# A nanobody interface with V-type ATP synthase subunit F

The target is subunit F of a V-type ATP synthase from the bacterial candidate phyla. The site of interest combines hydrophobic strand residues with neighbouring helices and loops that carry several charged side chains.

Target sequence: MRIGILGDNKSVLAFGALGVETFGVSGQNELLEAIQKIKAMDFVILLITEDIAQNYEQTIRDLFQETLPACLVIPGVNKDSSKAKEGLKKILERALGSENFIN

Starting nanobody (VHH) sequence: EVQLVESGGGLVQPGGSLTLSCAASGFSFFIYPMAWYRQAPGKKRELVAGINQMGKTNYADSVKGRFTISRDNAKNSVYLQMNSLRAEDTAVYYCAAGYILGEDEDDVGYWGQGTLVTVSS

All structures and binding effects described here come from computation, and none is an experimental measurement. Residues are numbered sequentially along each chain, with no antibody numbering scheme. Each variant is compared with the template, meaning the best design so far, and every replacement lies in one of the binder's three binding loops, CDR1 to CDR3.

## CDR2 and the target's loops

What happens when M54R/K56R puts two arginines into CDR2?

Result: The pair is predicted to improve binding, and this variant becomes the template. The starting design cannot be placed reliably on the target. Now binder Arg56 rests against target Asn103 and hydrogen bonds to its backbone, while Arg54 grazes target Thr67, Ala70 and Ile102. Arginine's reach and hydrogen bond donors may suit exposed backbone, though neither replacement can be credited alone.

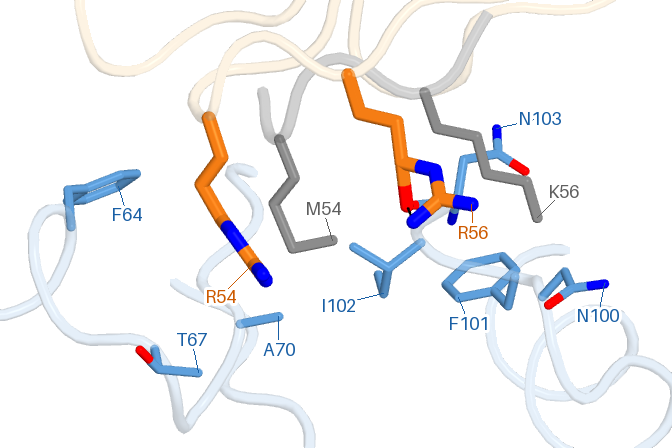
M54R/K56R near target Thr67, Ala70, Ile102 and Asn103, with old side chains in gray, new ones in orange and target residues in blue. The close-ups each come from a single predicted structure, whose polar contacts are dashed; some don't hold up in repeat predictions, and the text doesn't count them.

How does R54K, another positive side chain at the same CDR2 position, compare?

Result: Computed binding is essentially unchanged, and the template keeps Arg54. Lysine exchanges arginine's glancing contacts for hydrogen bonds to the backbone of target Glu66 and Thr67. Either long, basic side chain seems acceptable here.

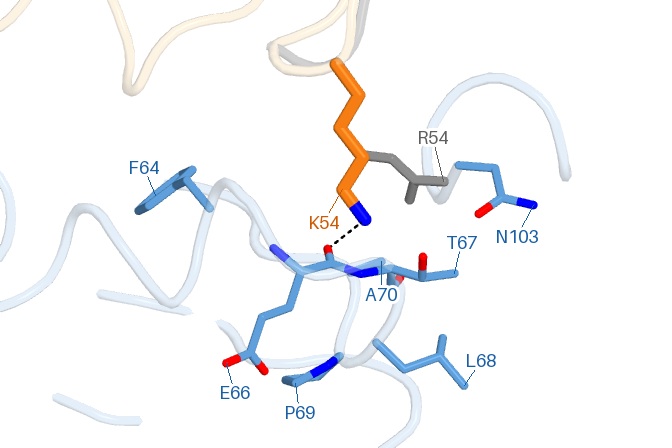
R54K beside target Phe64, Glu66, Thr67 and Ala70.

## The central strand and its flanking helices

What follows from I31R/Y99W, in CDR1 and CDR3?

Result: The variant is far less likely to bind, by the model. In the template, Ile31 lies against target Ala53, Phe64 and Val73, while Tyr99 hydrogen bonds to target Glu50 and covers Val73, Ile74 and Pro75. The variant has no dependable placement. A charge in a nonpolar patch, an oversized ring or both could be responsible.

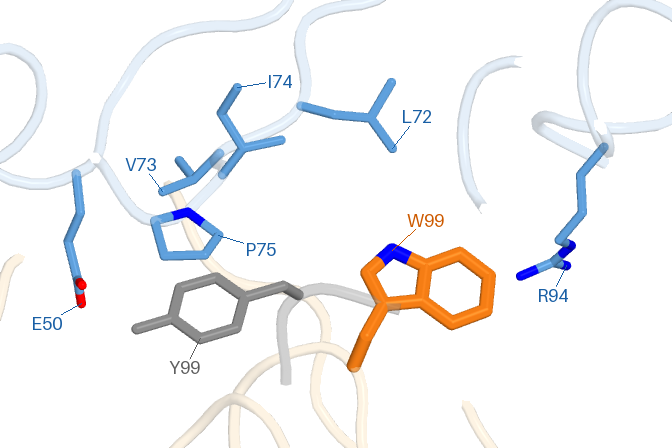
Y99W laid onto the template's pose, with target Glu50, Val73, Ile74 and Pro75.

What does R56S/I100P do in CDR2 and CDR3?

Result: It is expected to reduce affinity. Binder Arg56 contacts target Asn103 and binder Ile100 contacts target Ile91, but neither new residue keeps a stable partner. Binder Tyr99 also loses its contact with target Val73. Serine may be too short, and proline may distort CDR3.

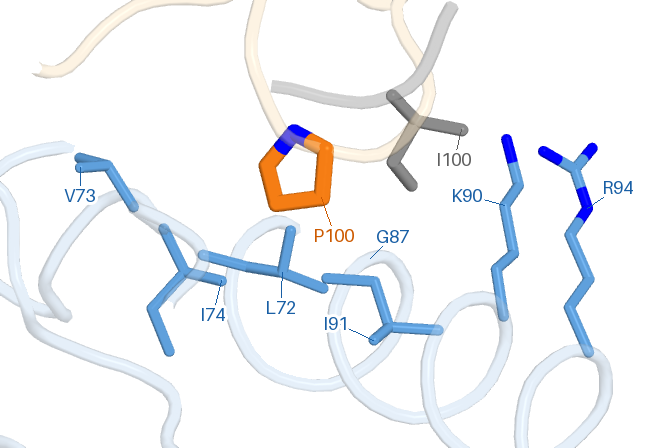
I100P near target Val73, Ile74, Gly87 and Ile91.

How does the binder respond to R56Y/Y99F?

Result: Predicted binding holds about level, so the template stays. Binder Tyr56 still leans on target Asn103, and Phe99 keeps the ring contacts with target Glu50, Val73, Ile74 and Pro75. Both positions give up hydrogen bonds, which suggests that packing matters more than those bonds, unless the two effects offset each other.

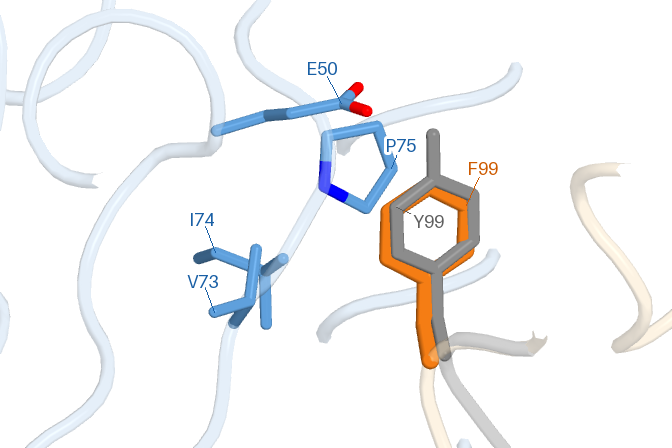
Y99F with target Glu50, Val73, Ile74 and Pro75.

What is the effect of F30K/N58H, in CDR1 and CDR2?

Result: Computed binding goes down. Binder Phe30 sits against target Glu57, Arg61 and Phe64, whereas binder Asn58 has no lasting contact. The variant's position on the target is uncertain. Trading an aromatic ring for a positive charge beside target Arg61 is the likelier cause, although the replacements are not tested separately.

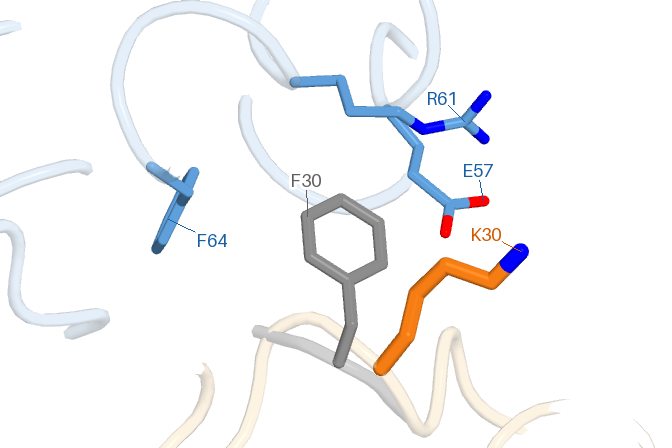
F30K with target Glu57, Arg61 and Phe64.

What comes of Y32F/E103Y, in CDR1 and CDR3?

Result: This pair is expected to enhance affinity, and both replacements enter the template. Binder Phe32 lacks the tyrosine's hydrogen bonds to target Glu50 and Gln54, but stays against Glu50 and reaches target Val73. Binder position 103 has no persistent contact before or after. Elsewhere, binder Ser28 meets target Gln54, Phe30 meets target Ile60, and Ile100 forms a backbone-to-backbone hydrogen bond with target Val73. The loops appear to settle more closely onto the site.

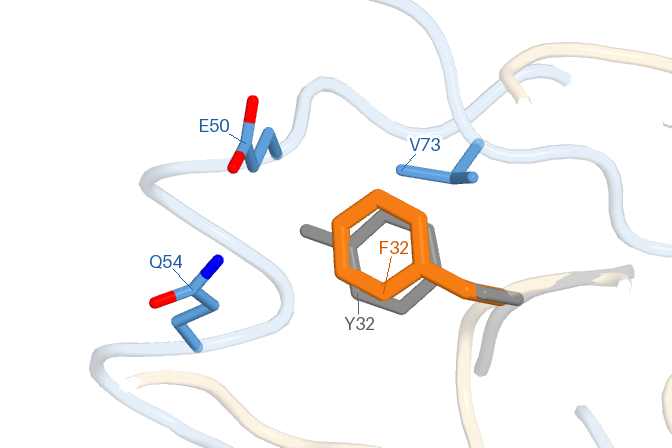
Y32F with target Glu50, Gln54 and Val73.

## Hydrophobic contacts and the polar rim

How does CDR3 take L101V/Y110F?

Result: The pair is predicted to impair binding severely. Binder Leu101 touches target Leu72 and Phe101, and binder Tyr110 hydrogen bonds to target Glu50 and Lys79. No reliable bound arrangement emerges for the variant. Valine has less reach and phenylalanine has no hydroxyl, so either loss could matter.

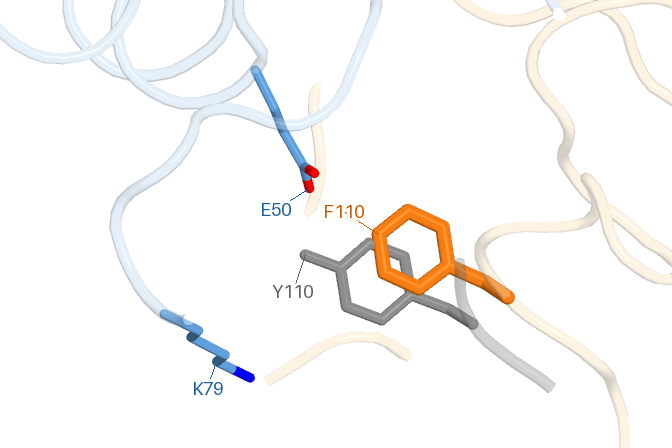
Y110F with target Glu50 and Lys79.

What happens with F30R/I31F, at adjacent CDR1 positions?

Result: Computed binding falls steeply. Binder Phe30 and Ile31 together cover target Ala53, Glu57, Ile60, Arg61, Phe64 and Val73, and the model cannot place the variant with confidence. Arginine may be repelled by target Arg61, while the larger ring at binder position 31 may crowd the patch.

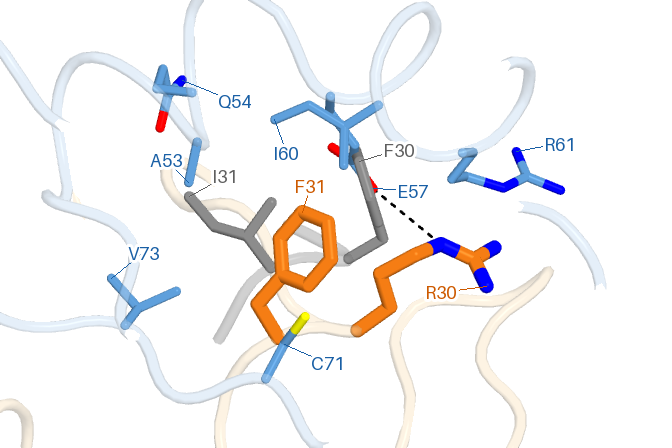
F30R/I31F with target Ala53, Glu57, Ile60, Arg61 and Val73.

What does R54H/Y110E bring to CDR2 and CDR3?

Result: A large reduction in affinity is expected. In this template, Arg54 hydrogen bonds to the backbone of target Glu66 and Thr67, and Tyr110 links target Glu50 and Lys79. The variant finds no convincing orientation. Histidine may not reach the backbone, and glutamate would put a negative charge beside target Glu50.

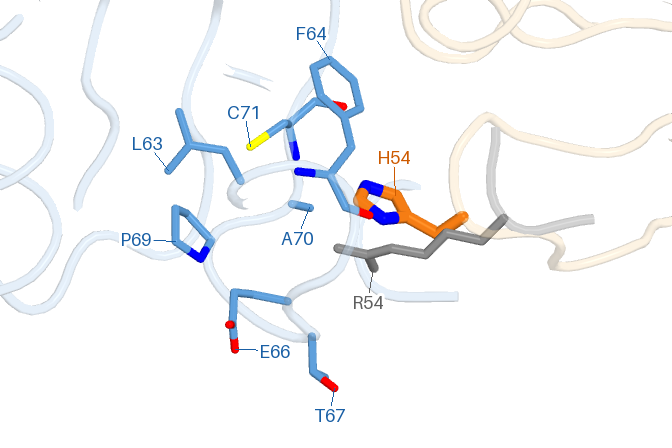
R54H near target Phe64, Glu66 and Thr67.

What if F32Y alone restores the hydroxyl in CDR1?

Result: By the model, the variant is less likely to bind. Binder Tyr32 regains hydrogen bonds to target Glu50 and Gln54 and keeps its packing, but binder Leu101 loses contact with target Leu72. This comparison isolates position 32 and favors phenylalanine. Added hydrogen bonds need not help, perhaps because polar groups must shed water to form them.

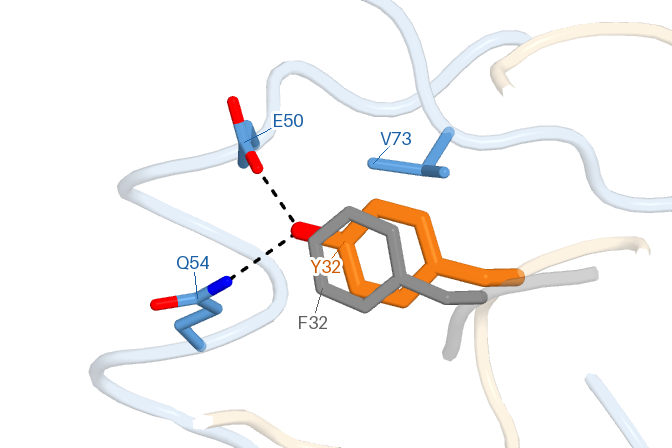
F32Y with target Glu50, Gln54 and Val73.

How does R56Q/Y99K fare?

Result: It is predicted to impair binding greatly. Binder Arg56 only rests on target Asn103 here, whereas Tyr99 hydrogen bonds to target Glu50 and Lys79 and covers Val73, Ile74 and Pro75. The variant yields no trustworthy complex. Since phenylalanine is tolerated at position 99 in an earlier pair, loss of the ring is a plausible cause, though glutamine may contribute.

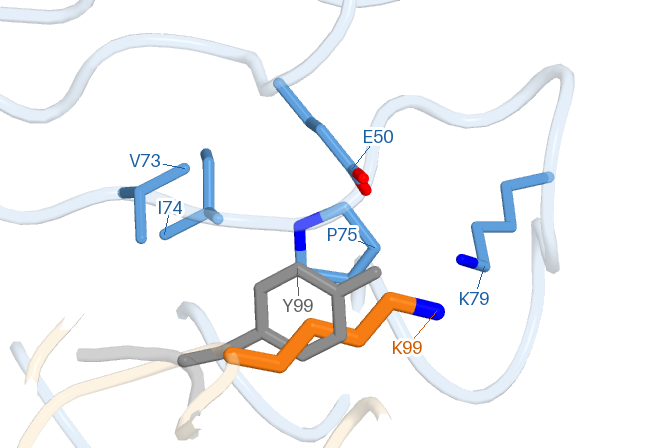
Y99K laid onto the template's pose, with target Glu50, Val73, Pro75 and Lys79.

## CDR1 along the target helix

What does I31F do on its own?

Result: Computed binding goes down. Binder Phe31 keeps target Ala53 and Val73, loses Phe64, and adds Ile48, Glu57, Ile60 and Cys71. Meanwhile, binder Phe30 loses target Glu57, Ile60 and Phe64. The larger side chain seems to gain its contacts by displacing its neighbour.

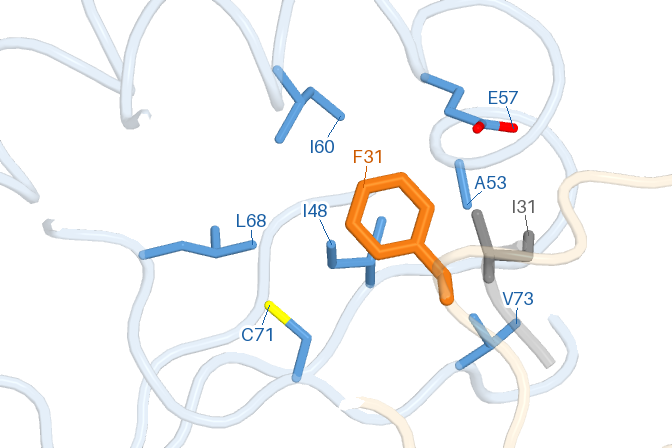
I31F among target Ile48, Ala53, Glu57, Ile60, Cys71 and Val73.

What happens when S28K places a lysine near target Glu57?

Result: Affinity is expected to drop sharply. Binder Ser28 touches target Gln54 and hydrogen bonds to Glu57. Lys28 touches both, forming a salt bridge with Glu57 and a hydrogen bond from its own backbone to Gln54. Binder Ile31 gains target Gln54 and binder Gln53 gains target Phe64, while Phe30 loses target Ile60. These contacts do not explain so large a drop.

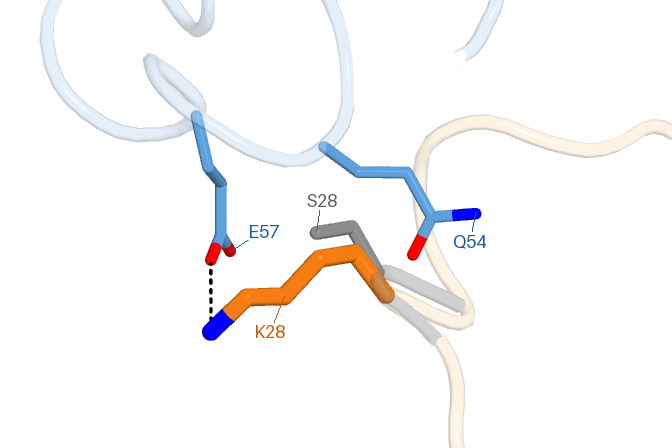
S28K with target Gln54 and Glu57.

## Around target Glu50, Phe64 and Val73

How does F32Y/I100V compare with the template?

Result: The pair is predicted to impair binding. Binder Tyr32 again hydrogen bonds to target Glu50 and Gln54. Val100 keeps target Ile91 but lacks isoleucine's contact with Gly87 and its backbone bond with Val73. Binder Gln53 gains a bond to the backbone of target Cys71, and Tyr110 stops resting on target Glu50. Because F32Y is unfavorable alone, valine's share is unclear.

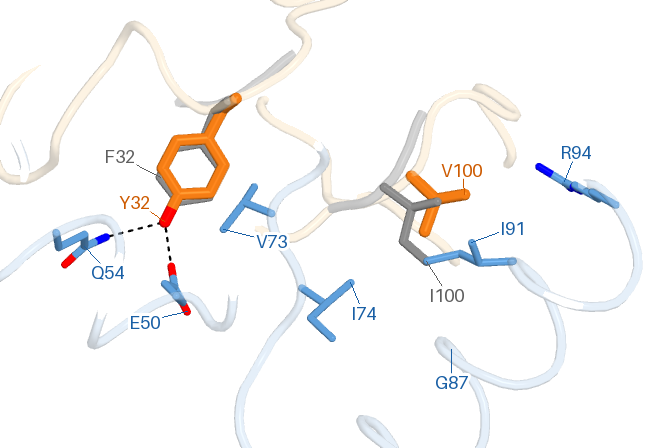
F32Y/I100V with target Glu50, Gln54, Val73, Gly87 and Ile91.

What is the effect of Y110W, at the end of CDR3?

Result: The model makes binding much less likely. Binder Tyr110 hydrogen bonds to target Glu50 and Lys79, and with tryptophan the binder has no well-defined position. The bulkier ring, lacking a hydroxyl, probably cannot reproduce that geometry.

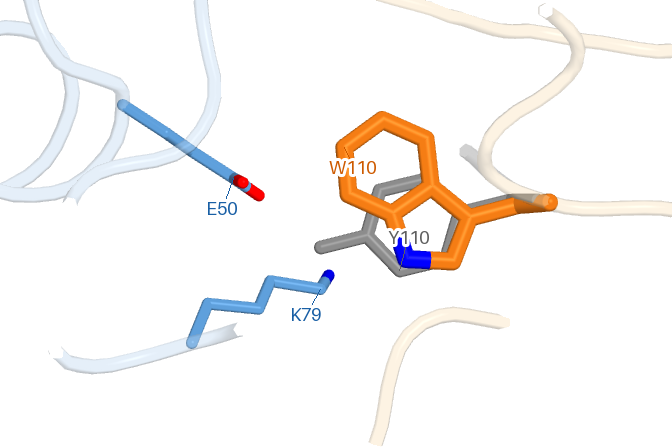
Y110W laid onto the template's pose, with target Glu50 and Lys79.

What does Q53A do in CDR2?

Result: Computed binding goes up, and the variant becomes the template. Binder Gln53 only brushes target Phe64, Cys71, Leu72 and Val73, whereas alanine settles against Phe64. Binder Ile31 reaches target Ile48. Binder Ser28 gives up its contacts with target Glu57 and its packing against Gln54, and hydrogen bonds to the backbone of target Ala53 and Gln54. A small nonpolar residue may allow a closer fit on this hydrophobic surface.

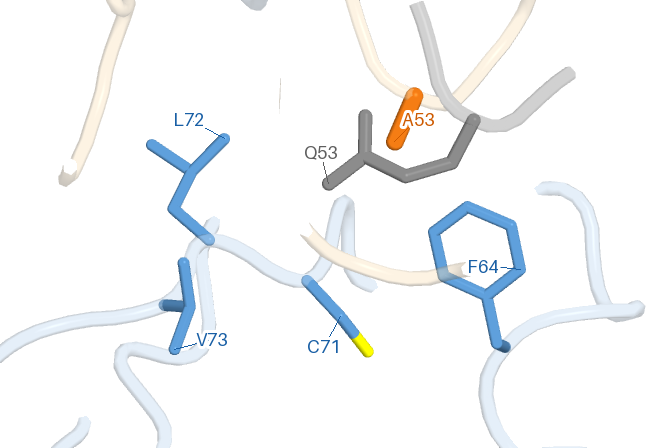
Q53A with target Phe64, Cys71, Leu72 and Val73.

## The whole interface

The best design overall carries Y32F/Q53A/M54R/K56R/E103Y. It is predicted to bind far better than the start, and its interface is modelled with confidence.

Final sequence: EVQLVESGGGLVQPGGSLTLSCAASGFSFFIFPMAWYRQAPGKKRELVAGINARGRTNYADSVKGRFTISRDNAKNSVYLQMNSLRAEDTAVYYCAAGYILGYDEDDVGYWGQGTLVTVSS

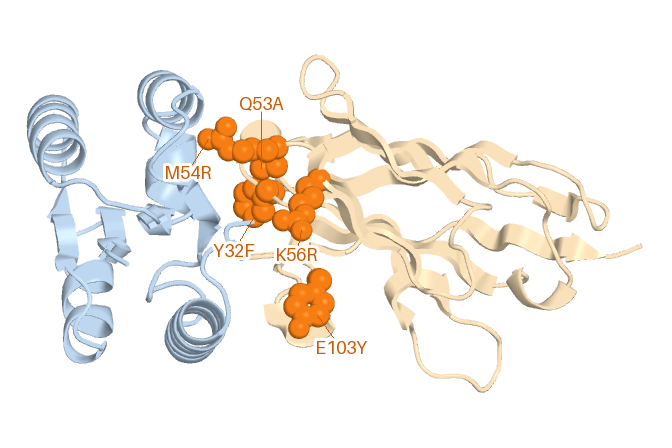
The final complex, with the target in pale blue, the binder in pale orange and side chains that differ from the start as orange spheres.

The predictions favor a closely fitted hydrophobic CDR1. Binder Phe30, Ile31 and Phe32 cover the patch around target Ile60, Phe64 and Val73, with the small Ser28 at its edge. In CDR2, they favor alanine at position 53 and a long, basic residue at 54 that can reach the target's backbone. Position 56 appears more tolerant.

In CDR3, they favor tyrosine or phenylalanine at 99, aliphatic Ile100 and Leu101 against target Ile91 and Phe101 respectively, and Tyr110 between target Glu50 and Lys79. Binder Asp104 and Asp107 form salt bridges with target Lys90, though no variant tests them.

The predictions argue against positive charges at binder positions 28, 30, 31 and 99, larger rings at 31, 99 and 110, a hydroxyl at 32 and proline at 100. The clearest warnings are S28K, I31F, F32Y and Y110W, each tested alone, while the others rest on paired replacements.